Interviewer: The target is the putative pre-16S rRNA nuclease, and its sequence, possibly one domain of the protein, reads: MSQSRVMGIDHGKKRVGLALSDPNCKHAFPLEAVAAKDRFKLLSRLQELVTEHGVGEVVVGLPLTMMGEVGPQAQKAQEFAERLRRKLGEGVSVELWDERLSSAQADRGRGAAVDSKDGTRDMMAAVVILQSFLDRKANR
The binder's starting sequence reads: NKKKKRKERDILLEKMIRFYKRLVKYYEKELKKAKSEKDKERVKTLAQRIRIYKKAIIKLKKRLQQ

Predicted structure:
Amino acid sequence: MSQSRVMGIDHGKKRVGLALSDPNCKHAFPLEAVAAKDRFKLLSRLQELVTEHGVGEVVVGLPLTMMGEVGPQAQKAQEFAERLRRKLGEGVSVELWDERLSSAQADRGRGAAVDSKDGTRDMMAAVVILQSFLDRKANR
Amino acid sequence: NKKKKRKERDILLEKMIRFYKRLVKYYEKELKKAKSEKDKERVKTLAQRIRIYKKAIIKLKKRLQQ
């Protein structure tokens, strides 16, 4: 049975990394990285991709501090998710997902040596975030 | 023009291969943890996930040779 796809998002400072599930919502794959600077262009691009790929649910990584607190990065992710939710409307849910459950935050810290020029680090984080969400949903 | 198009295609394919190799490496670490914790269901899931990404690498490498 075909389902609406799930999109995973890692909101980095300079780039937003995107991942997309398969139609059966079992596996996460890289999609693209989008520049974060122009908020209007970012939200417009995301709406285009959500429509194009039949996305029914968006998961935004919530990068809490190592102590579990909402720091500056987590605040930006929360604000982004609220704006995205308003942009996409009631037909698409937008949820925040604790990145500590997927180890994406630890990977990002260790990935200081990873090439981030083309958004690879951000897309990697998005894939890991989305896969963690899909795994948790399957175990419900 | 065809040479530039093919060169740009090869660069993209190589980037995708490197990306999937990083995913495999990431989940191989998770697999090692799952084995040490004796989490049989997670071991099975991670092994399948790694296989899927490895198949993607093989397909991309074949396209790079064309």
């Amino acid at each position: 049975m075909s389902q609406s796809r799930v999109m995973g998002i890692d909101h980095g400072k300079k780039r937003v990394g995107l991942a997309l599930s398969d139609p059966n919502c079992k596996h996460a794959f890289p999609l693209e990285a989008v520049a974060a600077k122009d908020r209007f262009k970012l939200l417009s691009r995301l709406q285009e991709l959500v429509t194009e790929h039949g996305v029914g649910e968006v998961v935004v990584g919530l990068p809490l501090t190592m102590m579990g607190e909402v720091g500056p990065q987590a605040q930006k992710a929360q604000e982004f998710a609220e704006r995205l939710r308003r942009k996409l409307g009631e037909g698409v849910s937008v949820e925040l997902w604790d990145e500590r459950l997927s180890s994406a935050q630890a990977d990002r810290g260790r990935g200081a040596a990873v090439d981030s020029k083309d958004g690879t680090r951000d897309m990697m984080a998005a894939v890991v975030i989305l896969q963690s969400f899909l795994d948790r949903k399957a175990n419900r | 023009n065809k040479k530039k198009k093919r060169k740009e295609r090869d660069i993209l394919l190589e980037k995708m291969i490197r990306f999937y190799k990083r995913l495999v490496k990431y989940y191989e670490k998770e697999l090692k943890k799952a084995k040490s914790e004796k989490d049989k269901e997670r071991v099975k899931t991670l092994a399948q996930r790694i296989r899927i990404y490895k198949k993607a690498i093989i397909k991309l490498k074949k396209r790079l040779q064309q």
No assay stands behind this discussion: the structures and every effect on binding are predicted by a model. The first design makes two substitutions on the binder's helix 1, Y26H and K29R. With respect to the target, does this variant bind more tightly than the starting design?

Designer: Yes, it is predicted to bind more tightly, so it becomes the running best. The binder's Y26 lies against the target's D107, M124 and V128. H26 keeps those contacts and adds H-bonds to S103 and D107. K29 has only a like charge nearby, the target's R110; R29 still sits close to R110 but forms a salt bridge with D107. A likely reason is that both new side chains offer polar or charged partners to an acidic residue, though the pair is tested together.

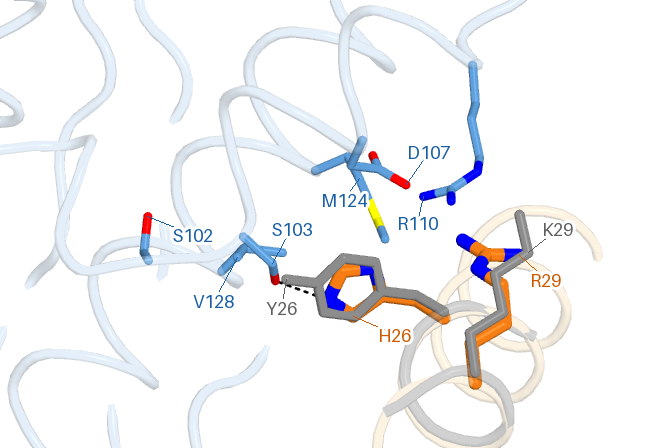
Y26H and K29R near the target's S103, D107 and M124, with old side chains in gray, new ones in orange and target residues in blue. Here and below, any dashes link polar atoms that lie close in one sampled model; the discussion ignores those that don't recur across predictions.

Interviewer: The next design changes helix 2, with R49H and I52F. Is the interaction with the target likely to be reinforced?

Designer: Yes, it is likely reinforced, by the model's estimate, and both substitutions are carried forward. R49 rests on the target's Q131 and pairs with D135 through a salt bridge; H49 stays on Q131 and H-bonds to both residues. At position 52, isoleucine and phenylalanine touch the same two target residues, H27 and F29. The aromatic ring may simply offer F29 a larger nonpolar surface. There are costs elsewhere, including the binder's R42 losing its salt bridge with D135, and the gain can't be assigned to either substitution alone.

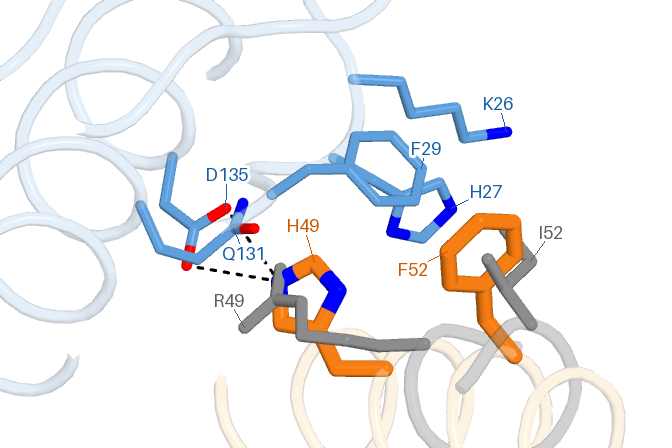
R49H and I52F beside the target's H27, F29, Q131 and D135.

Interviewer: Now R22F on helix 1 and I58V on helix 2. Does the pair give this binder better affinity for the target than the running best has?

Designer: No, the prediction is poorer affinity, and the running best stays. R22 forms a salt bridge with the target's D115 and lies along M124. F22 keeps M124 and gains V114, but can't pair with D115. Losing that charge pairing is a plausible reason. Position 58 has no steady target contact with either side chain, so it offers no visible explanation. H49 also loses its H-bond to Q131.

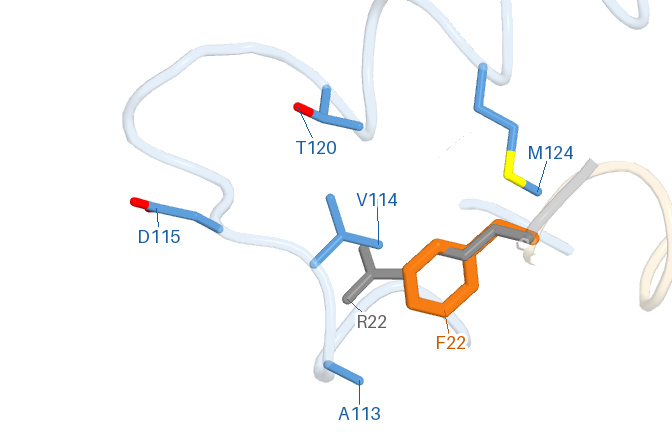
R22F near the target's V114, D115 and M124.

Interviewer: The next design combines E30K on helix 1 with F52L on helix 2. Does this variant bind more tightly than the running best?

Designer: No; binding is predicted to be far weaker, and the design is dropped. E30 touches the target's S103, while K30 H-bonds to the backbone of S102. L52 still reaches H27 and F29, as F52 does, but without an aromatic ring. Nearby, R22 loses its salt bridge with D115 and H26 loses its contacts with S103. Those losses fit the result, but the contacts don't show which substitution causes them.

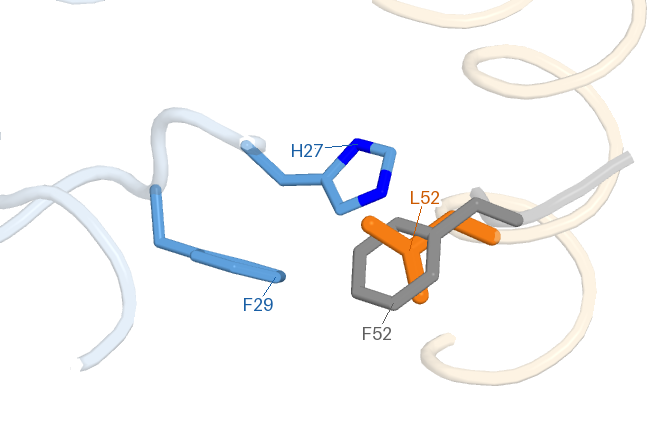
F52L beside the target's H27 and F29.

Interviewer: Next come L23K and R29H, both on helix 1. Is the interaction with the target likely to be reinforced?

Designer: No, it is likely undermined, and the predicted loss is large. The running best is unchanged. L23 sits against the target's M124 and V127, a nonpolar patch, and R29 holds the salt bridge with D107. The model doesn't settle on a reliable placement for the variant, so its new contacts can't be read. An inference is that a charged lysine suits the patch at M124 and V127 poorly; how much R29H contributes is unknown.

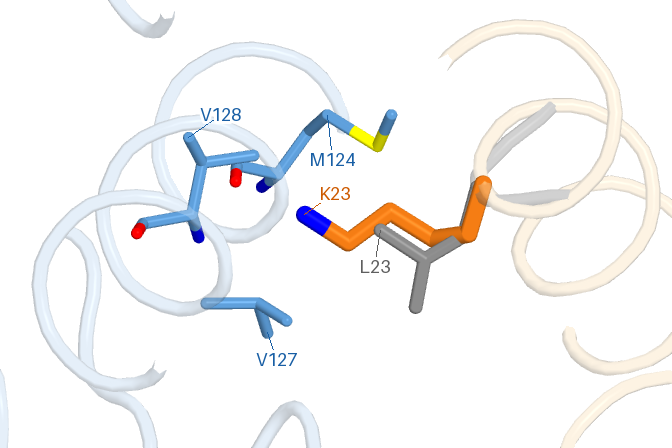
L23K, laid onto the earlier design's pose, near the target's M124, V127 and V128.

Interviewer: Helix 2 again, with F52I and Y53F. Does the pair give better affinity for the target than the running best has?

Designer: No, much poorer affinity is predicted, and neither substitution is kept. I52 still touches the target's H27 and F29. Y53 H-bonds to the backbone of A28; F53 has no hydroxyl, loses that bond and only grazes A28. The missing H-bond probably matters, but position 52 also gives up its aromatic ring, so the two effects can't be separated.

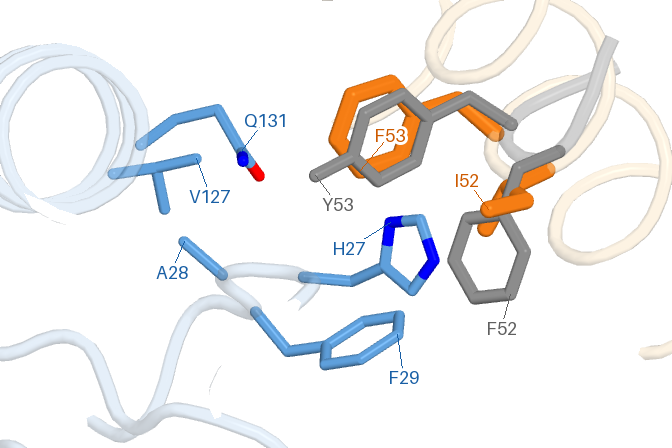
F52I and Y53F near the target's H27, A28 and F29.

Interviewer: Now F19H on helix 1 and H49M on helix 2. Does this variant bind more tightly than the running best?

Designer: No; binding is predicted to be far weaker, so the running best stands. F19 reaches more target residues than its neighbors do: P30, T120, M123, M124 and V127. H49 H-bonds to Q131 and D135. The variant's pose is too uncertain to show what replaces these contacts. One likely factor is that histidine, being more polar, is a poor match for F19's largely nonpolar surroundings. Methionine at 49 also can't supply the side-chain H-bonds that histidine makes.

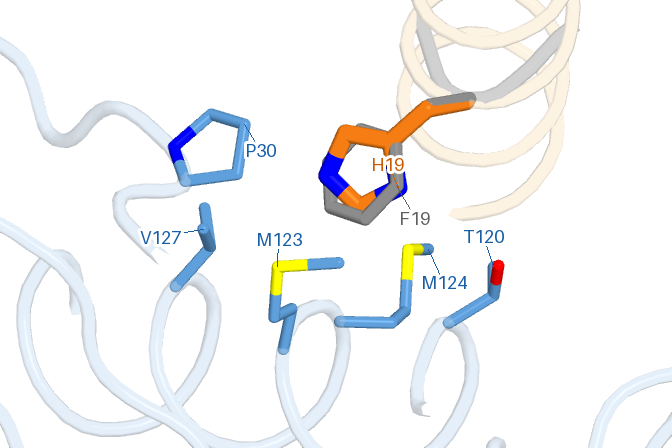
F19H, laid onto the earlier design's pose, near the target's P30, M123, M124 and V127.

Interviewer: K15Q and H26N are next, both on helix 1. Is the interaction with the target likely to be reinforced?

Designer: No, it is likely undermined, again by a wide predicted margin, and the design goes no further. K15 is only loosely near the target's D118 in the running best, whereas H26 H-bonds to S103 and D107 and lies against M124 and V128. No dependable pose emerges for the variant. Asparagine is polar but smaller and not aromatic, so it may cover M124 and V128 less well. That is a tentative reading, because K15Q also removes a positive charge.

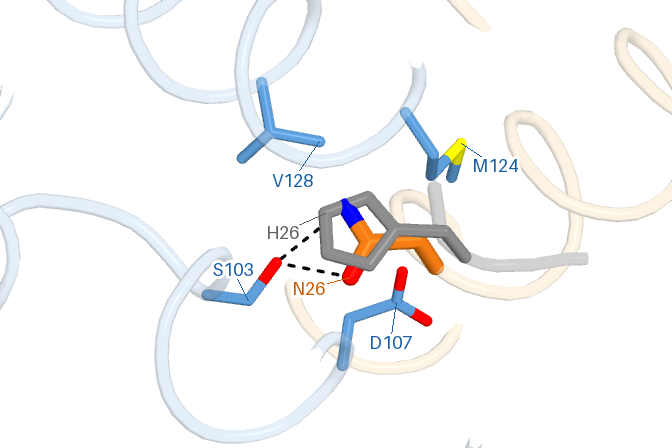
H26N near the target's S103, D107, M124 and V128.

Interviewer: Two more on helix 2: E41L and A56V. Do they give better affinity for the target than the running best has?

Designer: Yes, better affinity is predicted, and this design becomes the running best. E41 has no steady target contact; L41 settles against N139. Position 56 makes no steady contact before or after. Elsewhere, H49 now touches D135 and Y53 gains an H-bond to Q131, while H26 loses its contact with M124 and E30 its contact with S103. The added contact from L41 is a reasonable explanation, but A56V can't be ruled out as a contributor.

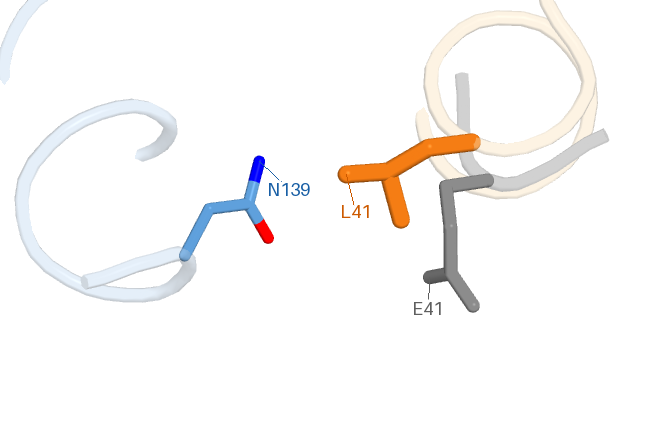
E41L beside the target's N139.

Interviewer: The next design places N1S in the loop at the start of the chain and K25A on helix 1. Does it bind more tightly than the running best?

Designer: No, binding is predicted to be essentially unchanged, so the running best is kept. Neither N1 nor K25 has a steady target contact, and neither do S1 and A25. That fits a neutral result. H49 does lose its H-bond to Q131 here, which suggests that this one bond isn't decisive.

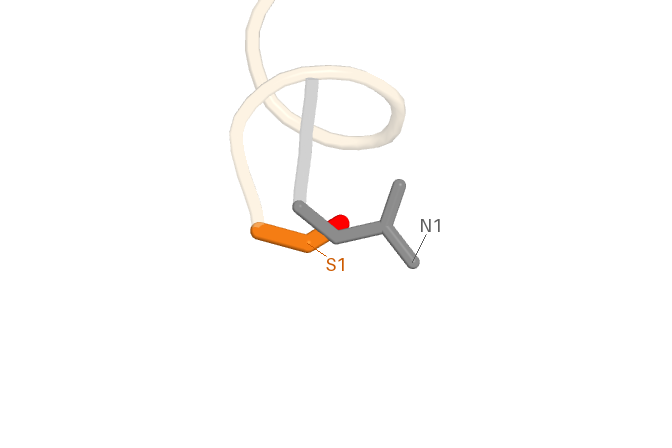
N1S, with no target residue close enough to be drawn.

Interviewer: Now E30R on helix 1 and L46F on helix 2. Is the interaction with the target likely to be reinforced?

Designer: No, it is likely left as is, according to the model, and the substitutions aren't carried forward. E30 H-bonds to the target's S103. R30 instead H-bonds to the backbone of L101 and S102 and rests against S102 and S103. L46 has no steady contact, and F46 only brushes D135. One polar arrangement may be standing in for another at position 30.

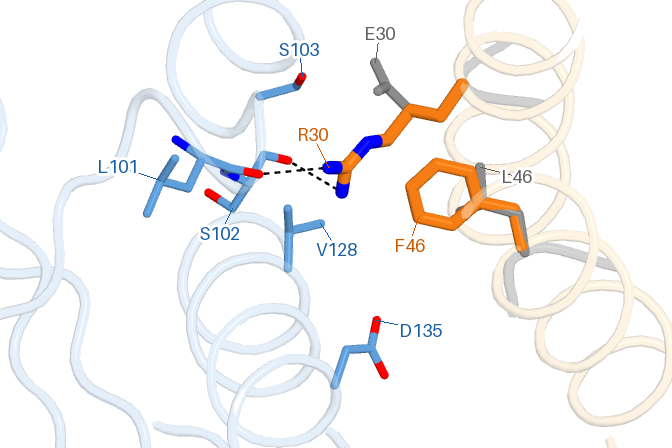
E30R and L46F near the target's L101, S102, S103 and D135.

Interviewer: K15T and L23G come next on helix 1. Do they give better affinity for the target than the running best has?

Designer: No, much poorer affinity is predicted, and the running best remains. K15 now has a salt bridge with the target's D118, and L23 sits on M124 and V127. Threonine carries no charge to pair with D118, and glycine has no side chain to cover the nonpolar patch. Either loss could contribute. The variant's own pose is unreliable, so its contacts add no further evidence.

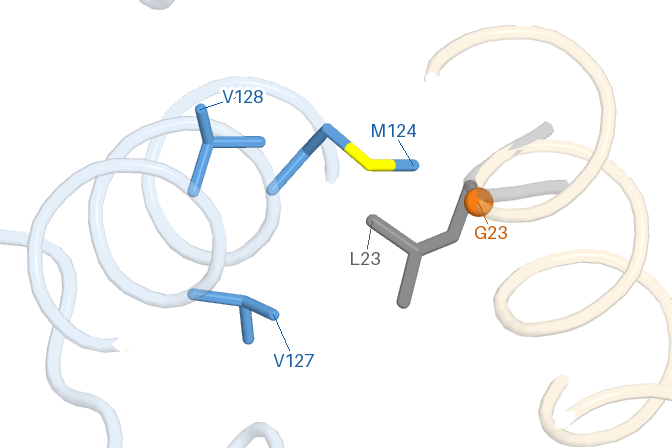
L23G, laid onto the earlier design's pose, near the target's M124, V127 and V128.

Interviewer: Y20F is paired with E30R, both on helix 1. Does this variant bind more tightly than the running best?

Designer: No; binding is predicted to be weaker, and the design is set aside. Y20 touches the target's P30, and F20 touches both P30 and F29. R30 H-bonds to the backbone of S102 in place of E30's H-bond to S103. Nothing in these contacts clearly accounts for the loss. E30R came out neutral beside L46F, so it isn't harmful in every pairing.

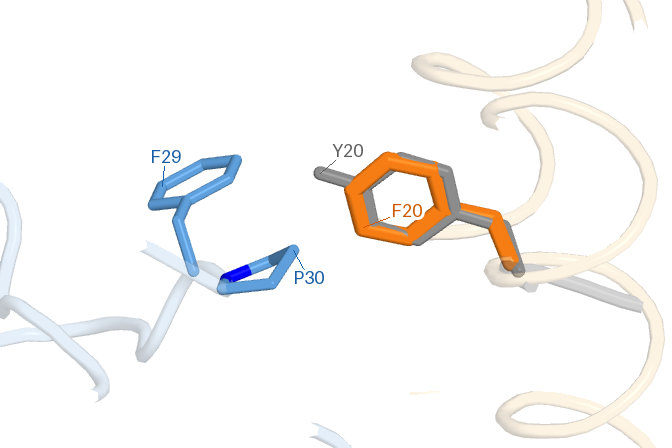
Y20F beside the target's F29 and P30.

Interviewer: Next, F19L and R22V on helix 1. Is the interaction with the target likely to be reinforced?

Designer: No, it is likely undermined, the model predicts, and the running best holds. L19 keeps P30, T120 and M123 but loses M124 and V127, consistent with a smaller side chain. V22 touches V114 and M124 but can't form R22's salt bridge with D115. R18 gains a salt bridge with D118, evidently without making up the difference. The two losses arrive together, so neither can be singled out.

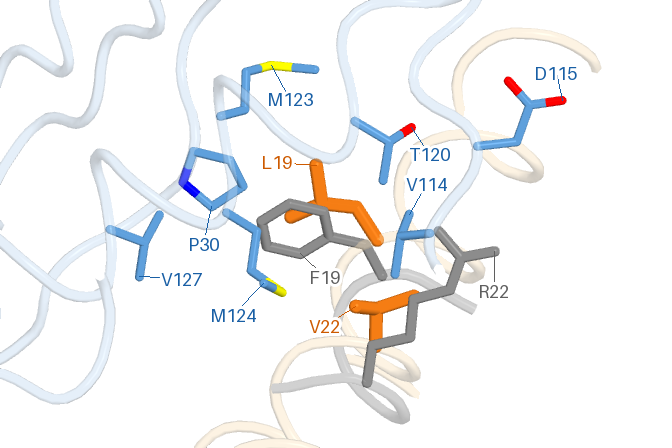
F19L and R22V near the target's P30, V114, D115, M124 and V127.

Interviewer: Y20F returns, this time with R22L. Does the pair give better affinity for the target than the running best has?

Designer: No, about equal affinity is predicted, so nothing is carried forward. F20 again touches F29 and P30. L22 loses the salt bridge with D115 and only skims T120 and M124. The contacts alone would suggest a cost at position 22, yet none appears overall. Perhaps F20's extra nonpolar contact offsets it, but that remains a guess.

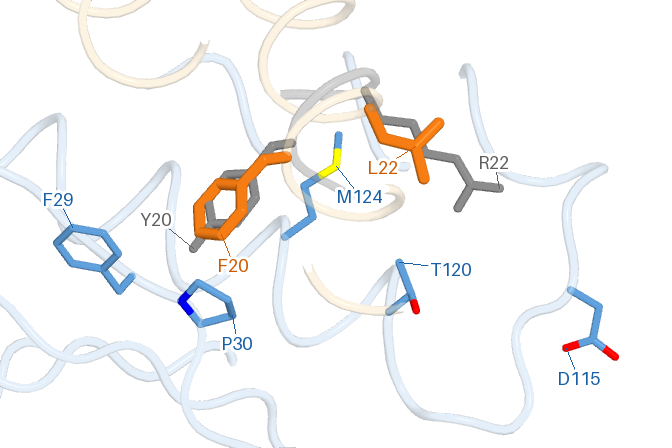
R22L and Y20F near the target's F29, P30, D115 and M124.

Interviewer: The next design has Y27L on helix 1 and F52V on helix 2. Does it bind more tightly than the running best?

Designer: No; binding is predicted to be far weaker, and the running best stays. Y27 lightly touches the target's V127, V128 and Q131, and L27 has no steady contact. V52 keeps H27 but loses F29. A likely reason is that valine is too small to cover what phenylalanine does, although Y27L may add to the damage.

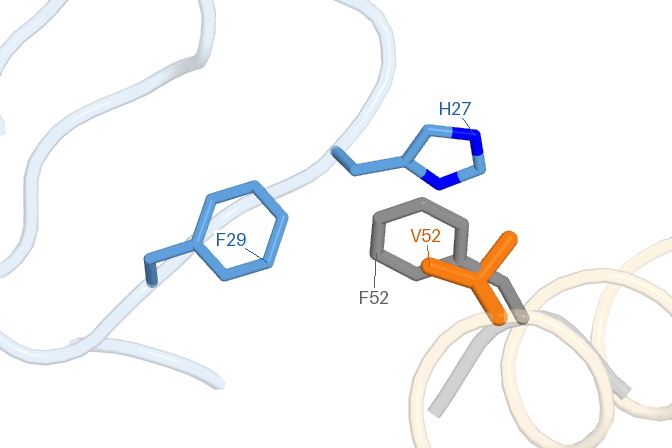
F52V beside the target's H27 and F29.

Interviewer: Which design finishes as the best?

Designer: The one that brought in E41L and A56V, which also carries Y26H, K29R, R49H and I52F. It is predicted to bind far better than the starting design, with a confidently modelled interface. Its sequence reads: NKKKKRKERDILLEKMIRFYKRLVKHYERELKKAKSEKDKLRVKTLAQHIRFYKKVIIKLKKRLQQ

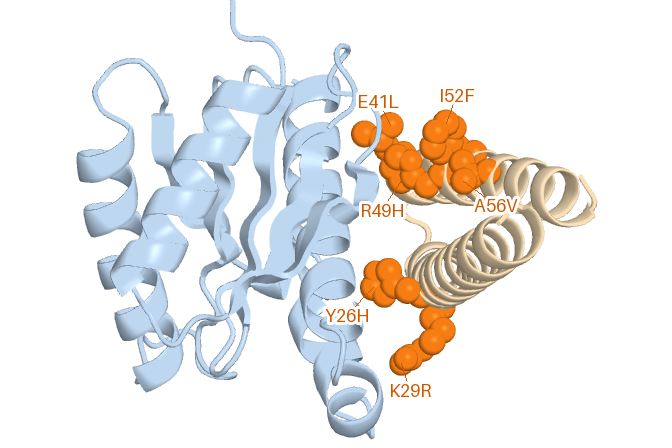
The whole final complex, with the target in pale blue, the binder in pale orange and the side chains that differ from the start as orange spheres.

Interviewer: What, then, does this target want from a binder?

Designer: The predictions favor a nonpolar core on helix 1. F19 covers P30, T120, M123, M124 and V127, and L23 covers M124 and V127. Designs with histidine or leucine at 19, or lysine or glycine at 23, all rank lower, though each has a second substitution.

Around that core, the target's acidic residues favor polar or positively charged partners: H26 and R29 for D107, K15 for D118, and H49 for D135, with Q131 alongside. R22 pairs with D115, but its value is less certain, since R22L beside Y20F is about neutral.

On helix 2, the predictions favor phenylalanine at 52, against H27 and F29. Leucine, isoleucine and valine there all appear in much weaker designs, never alone. Tyrosine at 53 is worth keeping for its H-bond to the backbone of A28, and leucine at 41 for its contact with N139, with the same caution about paired substitutions.

Position 30 looks more tolerant, since arginine there is neutral in one pairing and worse in another. What to avoid is a polar or undersized side chain in the nonpolar core, or giving up several charged and H-bonding contacts at once.